# Nanobody side chains at the surface of a UspA domain

The target was a bacterial UspA domain-containing protein.

Target sequence: MIKIKKILVPTDLREQSLAGIKYAISLAREHGAEVLVLHVVDEAATTKAGMVPPEEEMLFPREWAPIGEVSRRFIDIELKERRLDLYGLIYGHFEAQEIRSVKVTLLVELGDVAEEIVSAATEQRCDLIVMASQGKGWLARMISGSMSEEVARKAPCPVLTIQPSAVVQDNGRWIQARSLVERGAVSHA

Starting nanobody, numbered sequentially rather than by antibody convention: QVQLVESGGGSVQPGGSLRLSCVVSGYTSSIKDFGWFRQVPGKGLEWVSGIIVEYGATYYADSVKGRFTISQDNAKNTVYLQMNSLKPEDTAMYYCAAFPERMTINGDGDYWGKGTQVTVSS

Co-folded model of the target and the binder:
């Protein structure tokens, strides 16, 4: 039997990905495990969308710095911003009691989404990958497409793909209950 | 042991300015970023600005770009947030945070101040 001590949860930073994070935190609490929440900045989409700035968008003339150095700084800033977005996502949607009981590590990586998920699970020695999302984000497309098969084939551990209805019977209600507890309106033991 | 203490909050009229200070004690080389966050009661935590320690690059949330400036003074172990052209929607509790290479919740390495209140009203 695989002992669950470290769970990896990919997120595309959309609210719909919270179902997977919620499920992973619940499992982690039961097993005394920790959770790694991973966001991947898709390198292919970033390159096509001009994350590496064209010459006219650079902050200073190219002759003052190598293009590789300027691109690295823009990428580094992007990753830092996404890391803060991830922090805000977690703190904005989870009860303090719920978060307080589980160690959560926030990771942001640049690369191919499927490859970075597998790499993070390997490097961090994760025991389980949990994926759940719905809607239009890249995570939802990956779960419904061939990438979920790629991750499952290459992963160093089991991959659990969860339908959102199985995680949260009423996703809006779950979010509302957490919001009410944070504001001190409703308390449940 | 890293400790962060914010100061400089207060009440100001719309269009006014405030400068927040975050004094860092117990600083270690493991800290890679500093950031400012804010929280309005009943709403989630919102990041405001960050600074990368290694080369001083700064970044800002869209809602504050052009109005707020983050900076650091290594000689004083202090991170600042200069807030200009303040609006009522900037009213919040402001927190300073320090992050290692990896951010964790309920783990080692993330450090938070207790916050300083900023109120923007007539």
């Amino acid at each position: 039997m695989i002992k669950i001590k470290k769970i990896l949860v990919p997120t595309d930073l959309r609210e719909q990905s919270l179902a997977g994070i919620k499920y992973a935190i619940s499992l982690a609490r039961e097993h005394g495990a920790e959770v790694l929440v991973l966001h991947v900045v898709d390198e292919a989409a970033t390159t096509k969308a001009g994350m590496v700035p064209p010459e006219e968008e650079m902050l200073f003339p190219r002759e003052w710095a190598p293009i590789g150095e300027v691109s690295r700084r823009f990428i580094d800033i992007e990753l830092k911003e996404r890391r803060l977005d991830l922090y805000g996502l977690i703190y904005g949607h989870f009860e303090a009691q719920e978060i307080r009981s589980v160690k959560v590590t926030l990771l942001v990586e640049l690369g191919d989404v499927a490859e970075e998920i597998v790499s993070a699970a390997t490097e961090q020695r994760c025991d389980l990958i949990v994926m759940a999302s719905q809607g239009k984000g890249w995570l939802a497309r990956m779960i419904s497409g061939s990438m979920s098969e790629e991750v499952a084939r290459k992963a160093p551990c089991p991959v659990l793909t969860i339908q959102p209805s199985a995680v949260v019977q009423d996703n809006g209600r779950w979010i509302q209950a957490r919001s009410l507890v944070e504001r001190g309106a409703v308390s449940h033991a | 042991q890293v400790q962060l203490v914010e100061s400089g909050g207060g009440s100001v009229q719309p269009g006014g300015s405030l400068r927040l200070s975050c004094v860092v004690s117990g600083y270690t080389s493991s800290i890679k970023d500093f950031g400012w966050f804010r929280q309005v009661p009943g709403k989630g935590l919102e990041w405001v600005s960050g600074i990368i320690v290694e080369y001083g690059a700064t970044y800002y949330a869209d809602s504050v770009k052009g109005r707020f400036t983050i900076s650091q003074d290594n000689a004083k172990n202090t991170v600042y947030l200069q807030m200009n052209s303040l609006k009522p929607e900037d009213t919040a509790m402001y927190y300073c945070a320090a992050f290692p290479e990896r951010m964790t919740i309920n783990g080692d390495g993330d450090y938070w101040g207790k916050g300083t209140q900023v109120t923007v009203s007539s």

All structures and changes in binding were computed, not measured.

## 1. D33G and M103G

The D33G/M103G form of the binder was predicted to grip the target far less tightly. In CDR1, D33 had formed salt bridges with target K80 and R83, while M103 in CDR3 had packed against target R83, L84 and Y87. Glycine offers neither charge nor bulk, but without a reliable pose the loss could not be assigned to either swap.

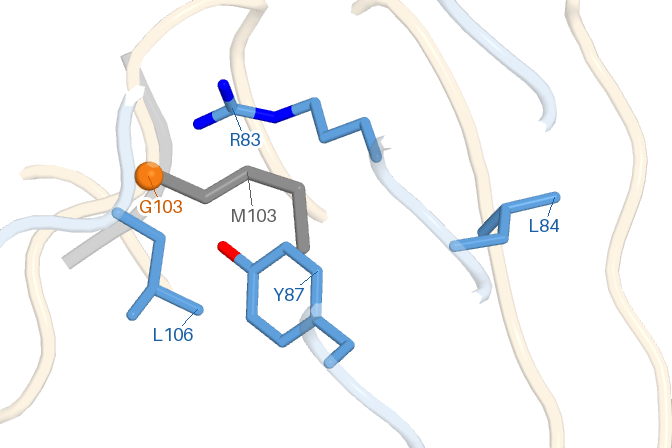
M103G beside target R83, L84, Y87 and L106, with the old side chain gray, the new one orange and target residues blue. Each close-up shows one of several predicted models, with close polar atoms joined by dashes; the text goes by what most predictions agree on, which may be fewer bonds.

## 2. F34M and N106G

Once F34M and N106G were made, the predicted interaction was undermined. Position 34 in CDR1 had no consistent contact in either form. The CDR3 residue N106 had hydrogen-bonded to the backbone of target I99, R100 and V102. Glycine, lacking the amide side chain, only grazed this stretch, and the binder shifted.

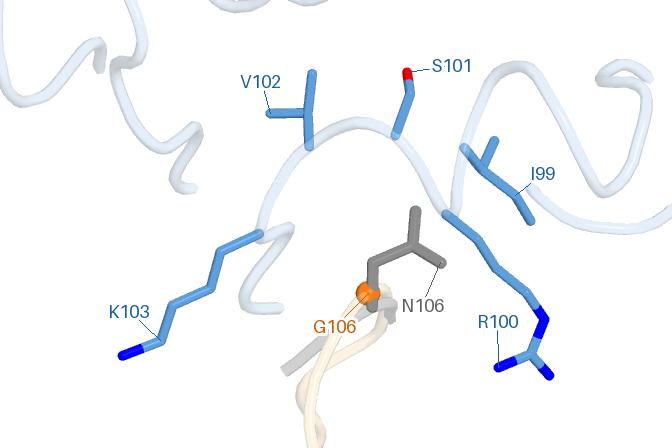
N106G beside target residues I99 to K103.

## 3. T104Y and N106Q

For T104Y with N106Q, the computed call was much worse. Binder T104, in CDR3, had rested against target T105. Tyrosine may have been too bulky there, or the longer glutamine may have misplaced its amide, but no dependable pose emerged to test either idea.

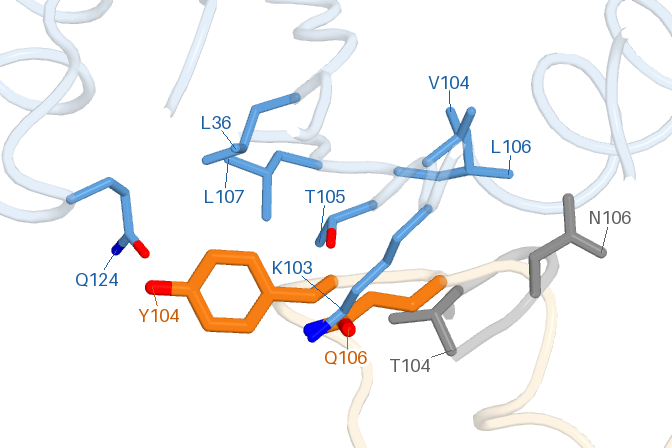
T104Y and N106Q laid onto the earlier pose, near target K103 to L107.

## 4. Y55Q and G107S

Were the binder to take on Y55Q and G107S, the expected result would be a loss of binding. In CDR2, Y55 had lain against target R73 and hydrogen-bonded to target D76. Glutamine kept neither contact, suggesting that the ring mattered. Serine at CDR3 position 107 also lost the glycine's faint contact with target K103.

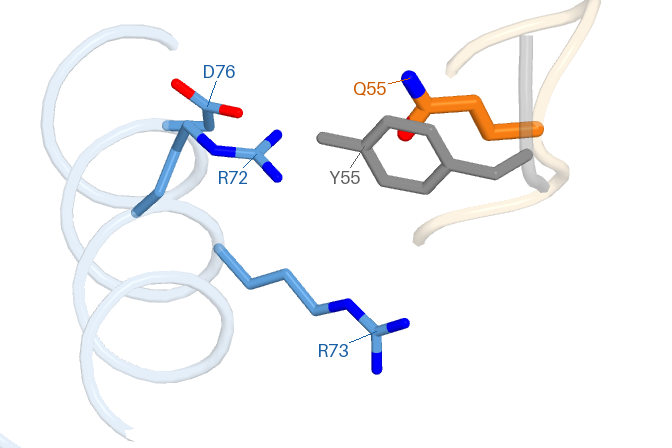
Y55Q beside target R72, R73 and D76.

## 5. I52V and N106D

The I52V/N106D form was predicted to hold the target less tightly. Valine at CDR2 position 52 still packed against target K80. Aspartate at 106, whose charged side chain cannot donate hydrogen bonds, lost the backbone contacts and lay against target K103 instead as the pose moved.

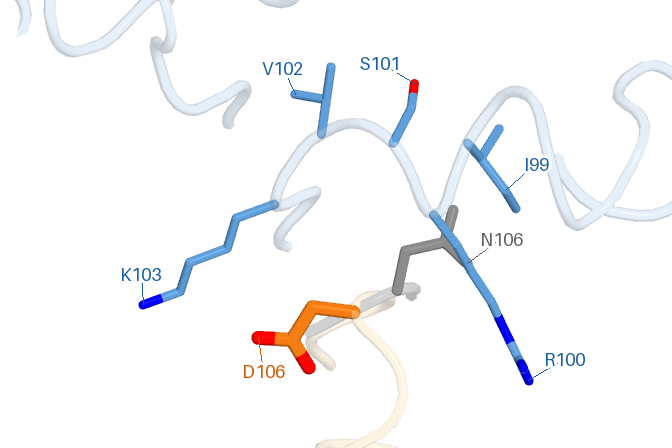
N106D beside target residues I99 to K103.

## 6. N106G and D110S

With N106G and D110S in place, the modelled interaction was severely weakened. Glycine again gave up the bonds to the target backbone, and binder F37 and L45 lost their packing on target L84 and Y87. CDR3 position 110 merely brushed target Y87 in both forms, so its contacts did not explain why this design fell further than design 2.

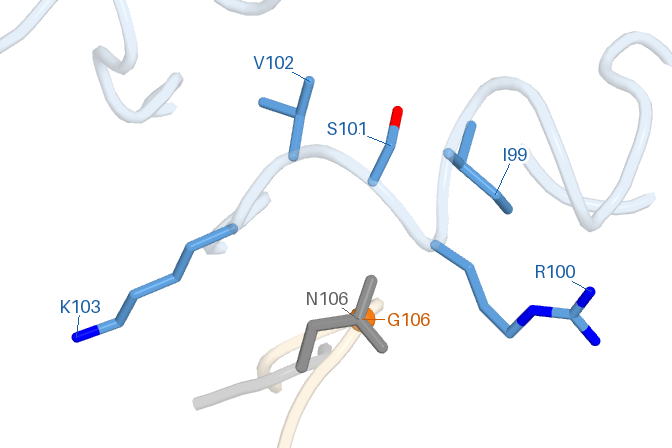
N106G beside target residues I99 to K103.

## 7. I105Q and N106R

For I105Q with N106R, the predicted verdict was far worse. Binder I105, in CDR3, had nestled against target I90, Y91 and I99 while pairing its backbone with target V104. Polar glutamine probably suited this hydrophobic patch poorly, although the asparagine was also gone and no pose could be trusted.

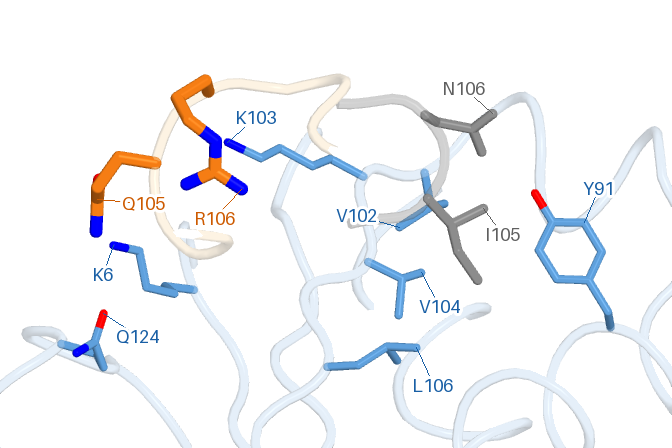
I105Q and N106R laid onto the earlier pose, near target Y91, V102 to V104 and L106.

## 8. M103G and D110E

Adopting M103G and D110E was expected to improve binding, and this design became the current lead. G103 gave up the methionine's packing but kept its backbone hydrogen bond with target L106. The longer E110 packed against target Y87 and hydrogen-bonded to target Y91, plausibly through its extra reach. Since glycine was tolerated here, D33G became the likelier cause of the loss in design 1.

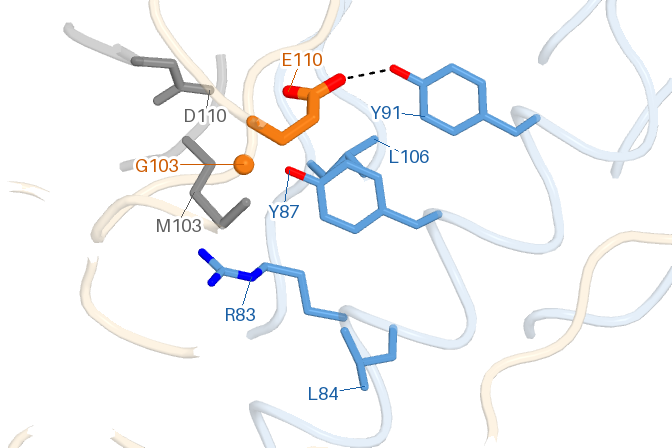
M103G and D110E with target R83, L84, Y87, Y91 and L106.

## 9. D33S and T104V

The D33S/T104V form had a weaker predicted grip than the current lead. Neutral serine lost the salt bridges to target K80 and R83, while binder V104 packed against target K103. The pose shifted, taking framework residues F37 and W47 off target L84. As in design 1, the loss coincided with removal of the charge at 33.

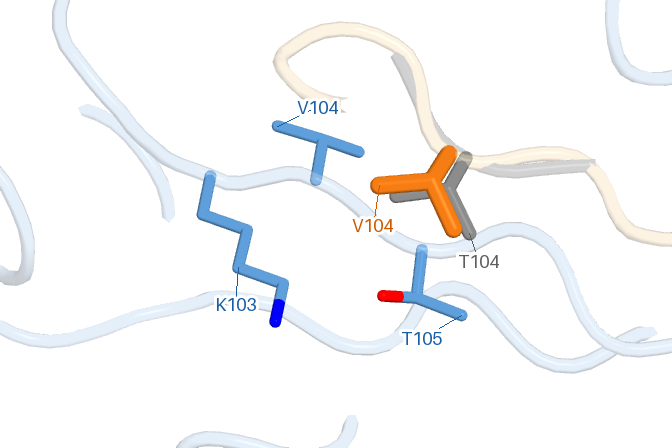
T104V beside target K103, V104 and T105.

## 10. A57L and N106D

Once A57L and N106D were introduced, the computed interaction was badly undermined. A57 in CDR2 had packed against target I77, where leucine may have been crowded, and aspartate could not replace the hydrogen bonds donated by binder N106. The absence of a credible pose left both explanations tentative.

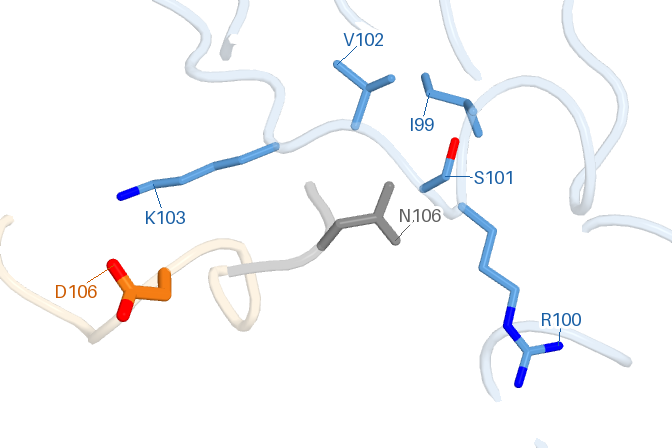
N106D laid onto the earlier pose, beside target I99 to K103.

## 11. R102T and E110Y

For R102T with E110Y, the modelled call was much worse. In CDR3, R102 had packed against target T105 and hydrogen-bonded to target Q124, whereas threonine only skimmed target R83. Y110 still lay on target Y87 but lost the bond to Y91. The binder moved, and its G103 no longer paired with the backbone of target L106.

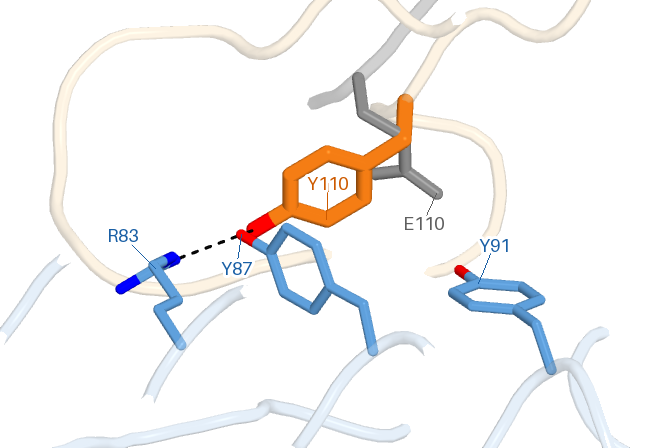
E110Y beside target R83, Y87 and Y91.

## 12. E101F and N106S

Were E101F and N106S adopted, a large loss of binding would be expected. E101 in CDR3 had made a backbone hydrogen bond with target R83. Phenylalanine removed an acid near that basic residue, and serine may have been too short to stand in for asparagine. The pose was too uncertain to separate these effects.

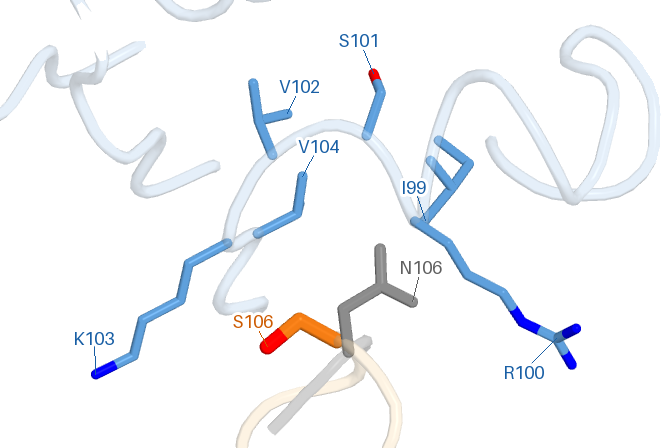
N106S beside target residues I99 to V104.

## 13. P100T and T104V

The P100T/T104V form was predicted to grip more tightly and replaced the current lead. T100 in CDR3 retained the proline's backbone hydrogen bond with target R83. Binder V104 packed against target K103 and T105, which threonine had only grazed in the previous lead, perhaps because a methyl suited that surface better than a hydroxyl. Its presence here pointed to D33S as the liability in design 9.

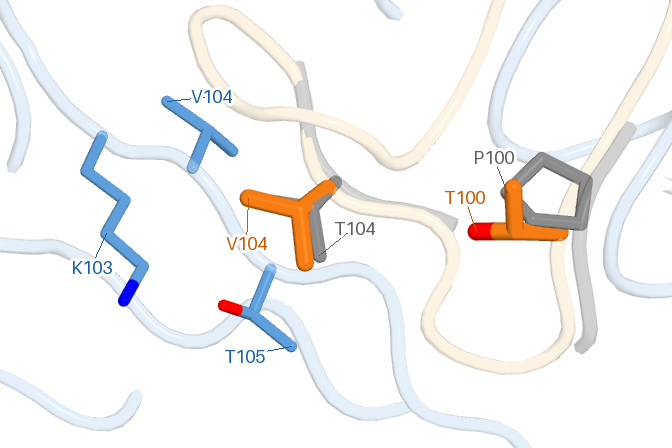
P100T and T104V, with target K103, V104 and T105.

## 14. G103L and I105W

With G103L and I105W made, the predicted interaction was greatly weakened. Binder G103 and I105 had paired with the backbone of target L106 and V104, respectively. Methionine had fitted at 103 in the starting design, so tryptophan crowding the patch around target Y87, I90 and Y91 seemed the likelier problem, though no reliable pose supported this.

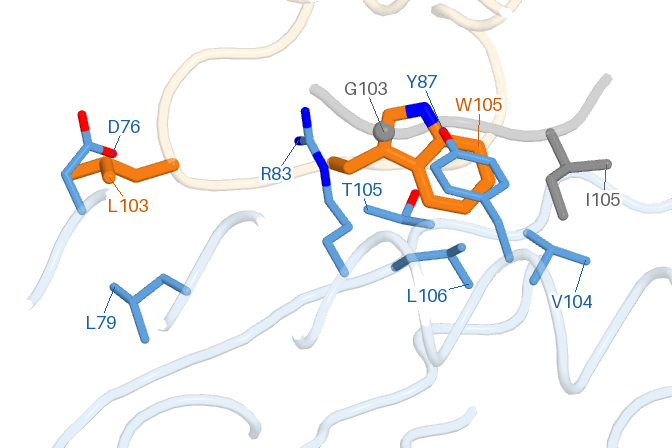
G103L and I105W laid onto the earlier pose, near target R83, Y87 and V104 to L106.

## 15. K32S and R102S

For K32S with R102S, the computed call was better, making this design the current lead. In CDR1, K32 had made no lasting contact, whereas serine hydrogen-bonded to target K80. Position 102 touched the target only lightly before and after, and binder E101 gained a salt bridge with target K80. Shedding positive charge near this basic surface may have helped, although losing R102 had not sufficed in design 11.

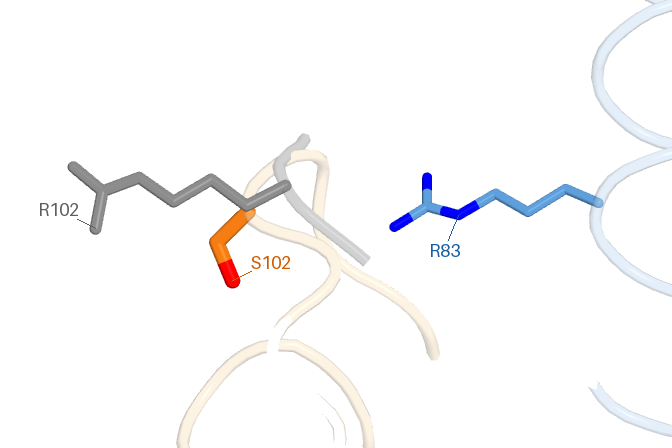
R102S beside target R83.

## 16. I52V and Y55A

Taking on I52V and Y55A was expected to cost binding, so the current lead stood. I52 had spanned target D76, I77 and K80, but the shorter valine reached only K80. Alanine lost the tyrosine's contacts with target R73 and D76, and binder S32 no longer bonded to target K80. Both swaps probably left CDR2 covering too little of the helix.

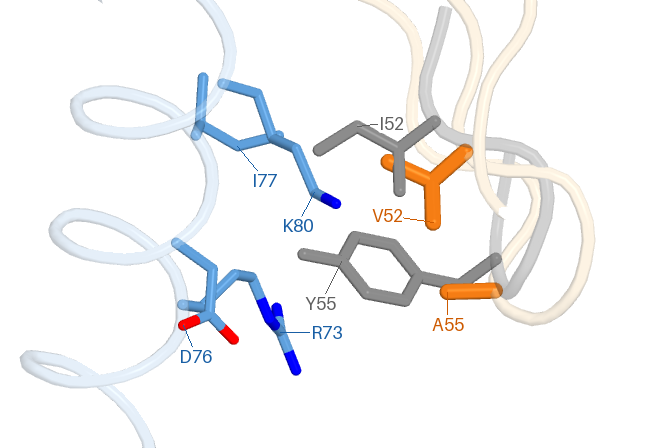
I52V and Y55A with target R73, D76, I77 and K80.

## What the target wanted from a binder

Design 15 was the best overall. It carried K32S, P100T, R102S, M103G, T104V and D110E, and was predicted to bind far better than the starting nanobody, with a confidently modelled interface.

Final sequence: QVQLVESGGGSVQPGGSLRLSCVVSGYTSSISDFGWFRQVPGKGLEWVSGIIVEYGATYYADSVKGRFTISQDNAKNTVYLQMNSLKPEDTAMYYCAAFTESGVINGDGEYWGKGTQVTVSS

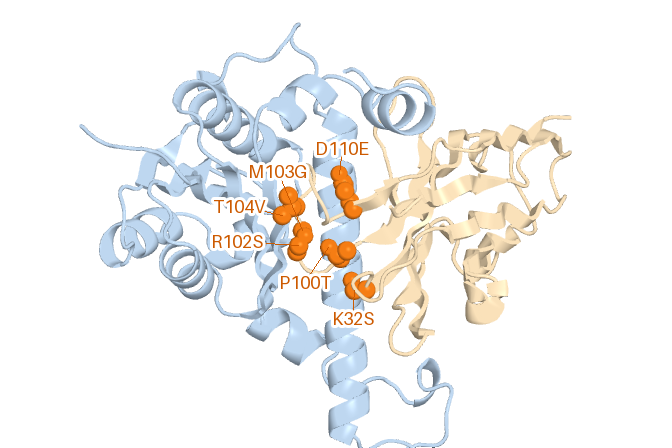
The final complex, with the target pale blue, the binder pale orange and side chains differing from the start as orange spheres.

Because swaps came in pairs, preferences at single positions remained inferences. Opposite target K80 and R83, the predictions favored acidic binder residues at 33 and 101, with serines at 32 and 102. Along the same helix they favored keeping binder I52, Y55 and a small A57. Binder F37, L45, W47, Y59, F99 and W112, never varied, supplied broad packing across the target surface from I77 to Y91.

In CDR3, the predictions favored backbone pairing of positions 103 and 105 with the target strand, with glycine sufficient at 103, valine at 104 and isoleucine against the hydrophobic patch at 105. Threonine at 100 kept the backbone bond to target R83, and glutamate at 110 reached target Y91 and, in the final model, R183. Every design that replaced binder N106, whose amide bonded to the target backbone, fared worse.

The predictions argued against removing that asparagine or the charge at 33, trimming 52 or 55, placing a polar residue at 105, and introducing bulky aromatics at 101, 104, 105 or 110.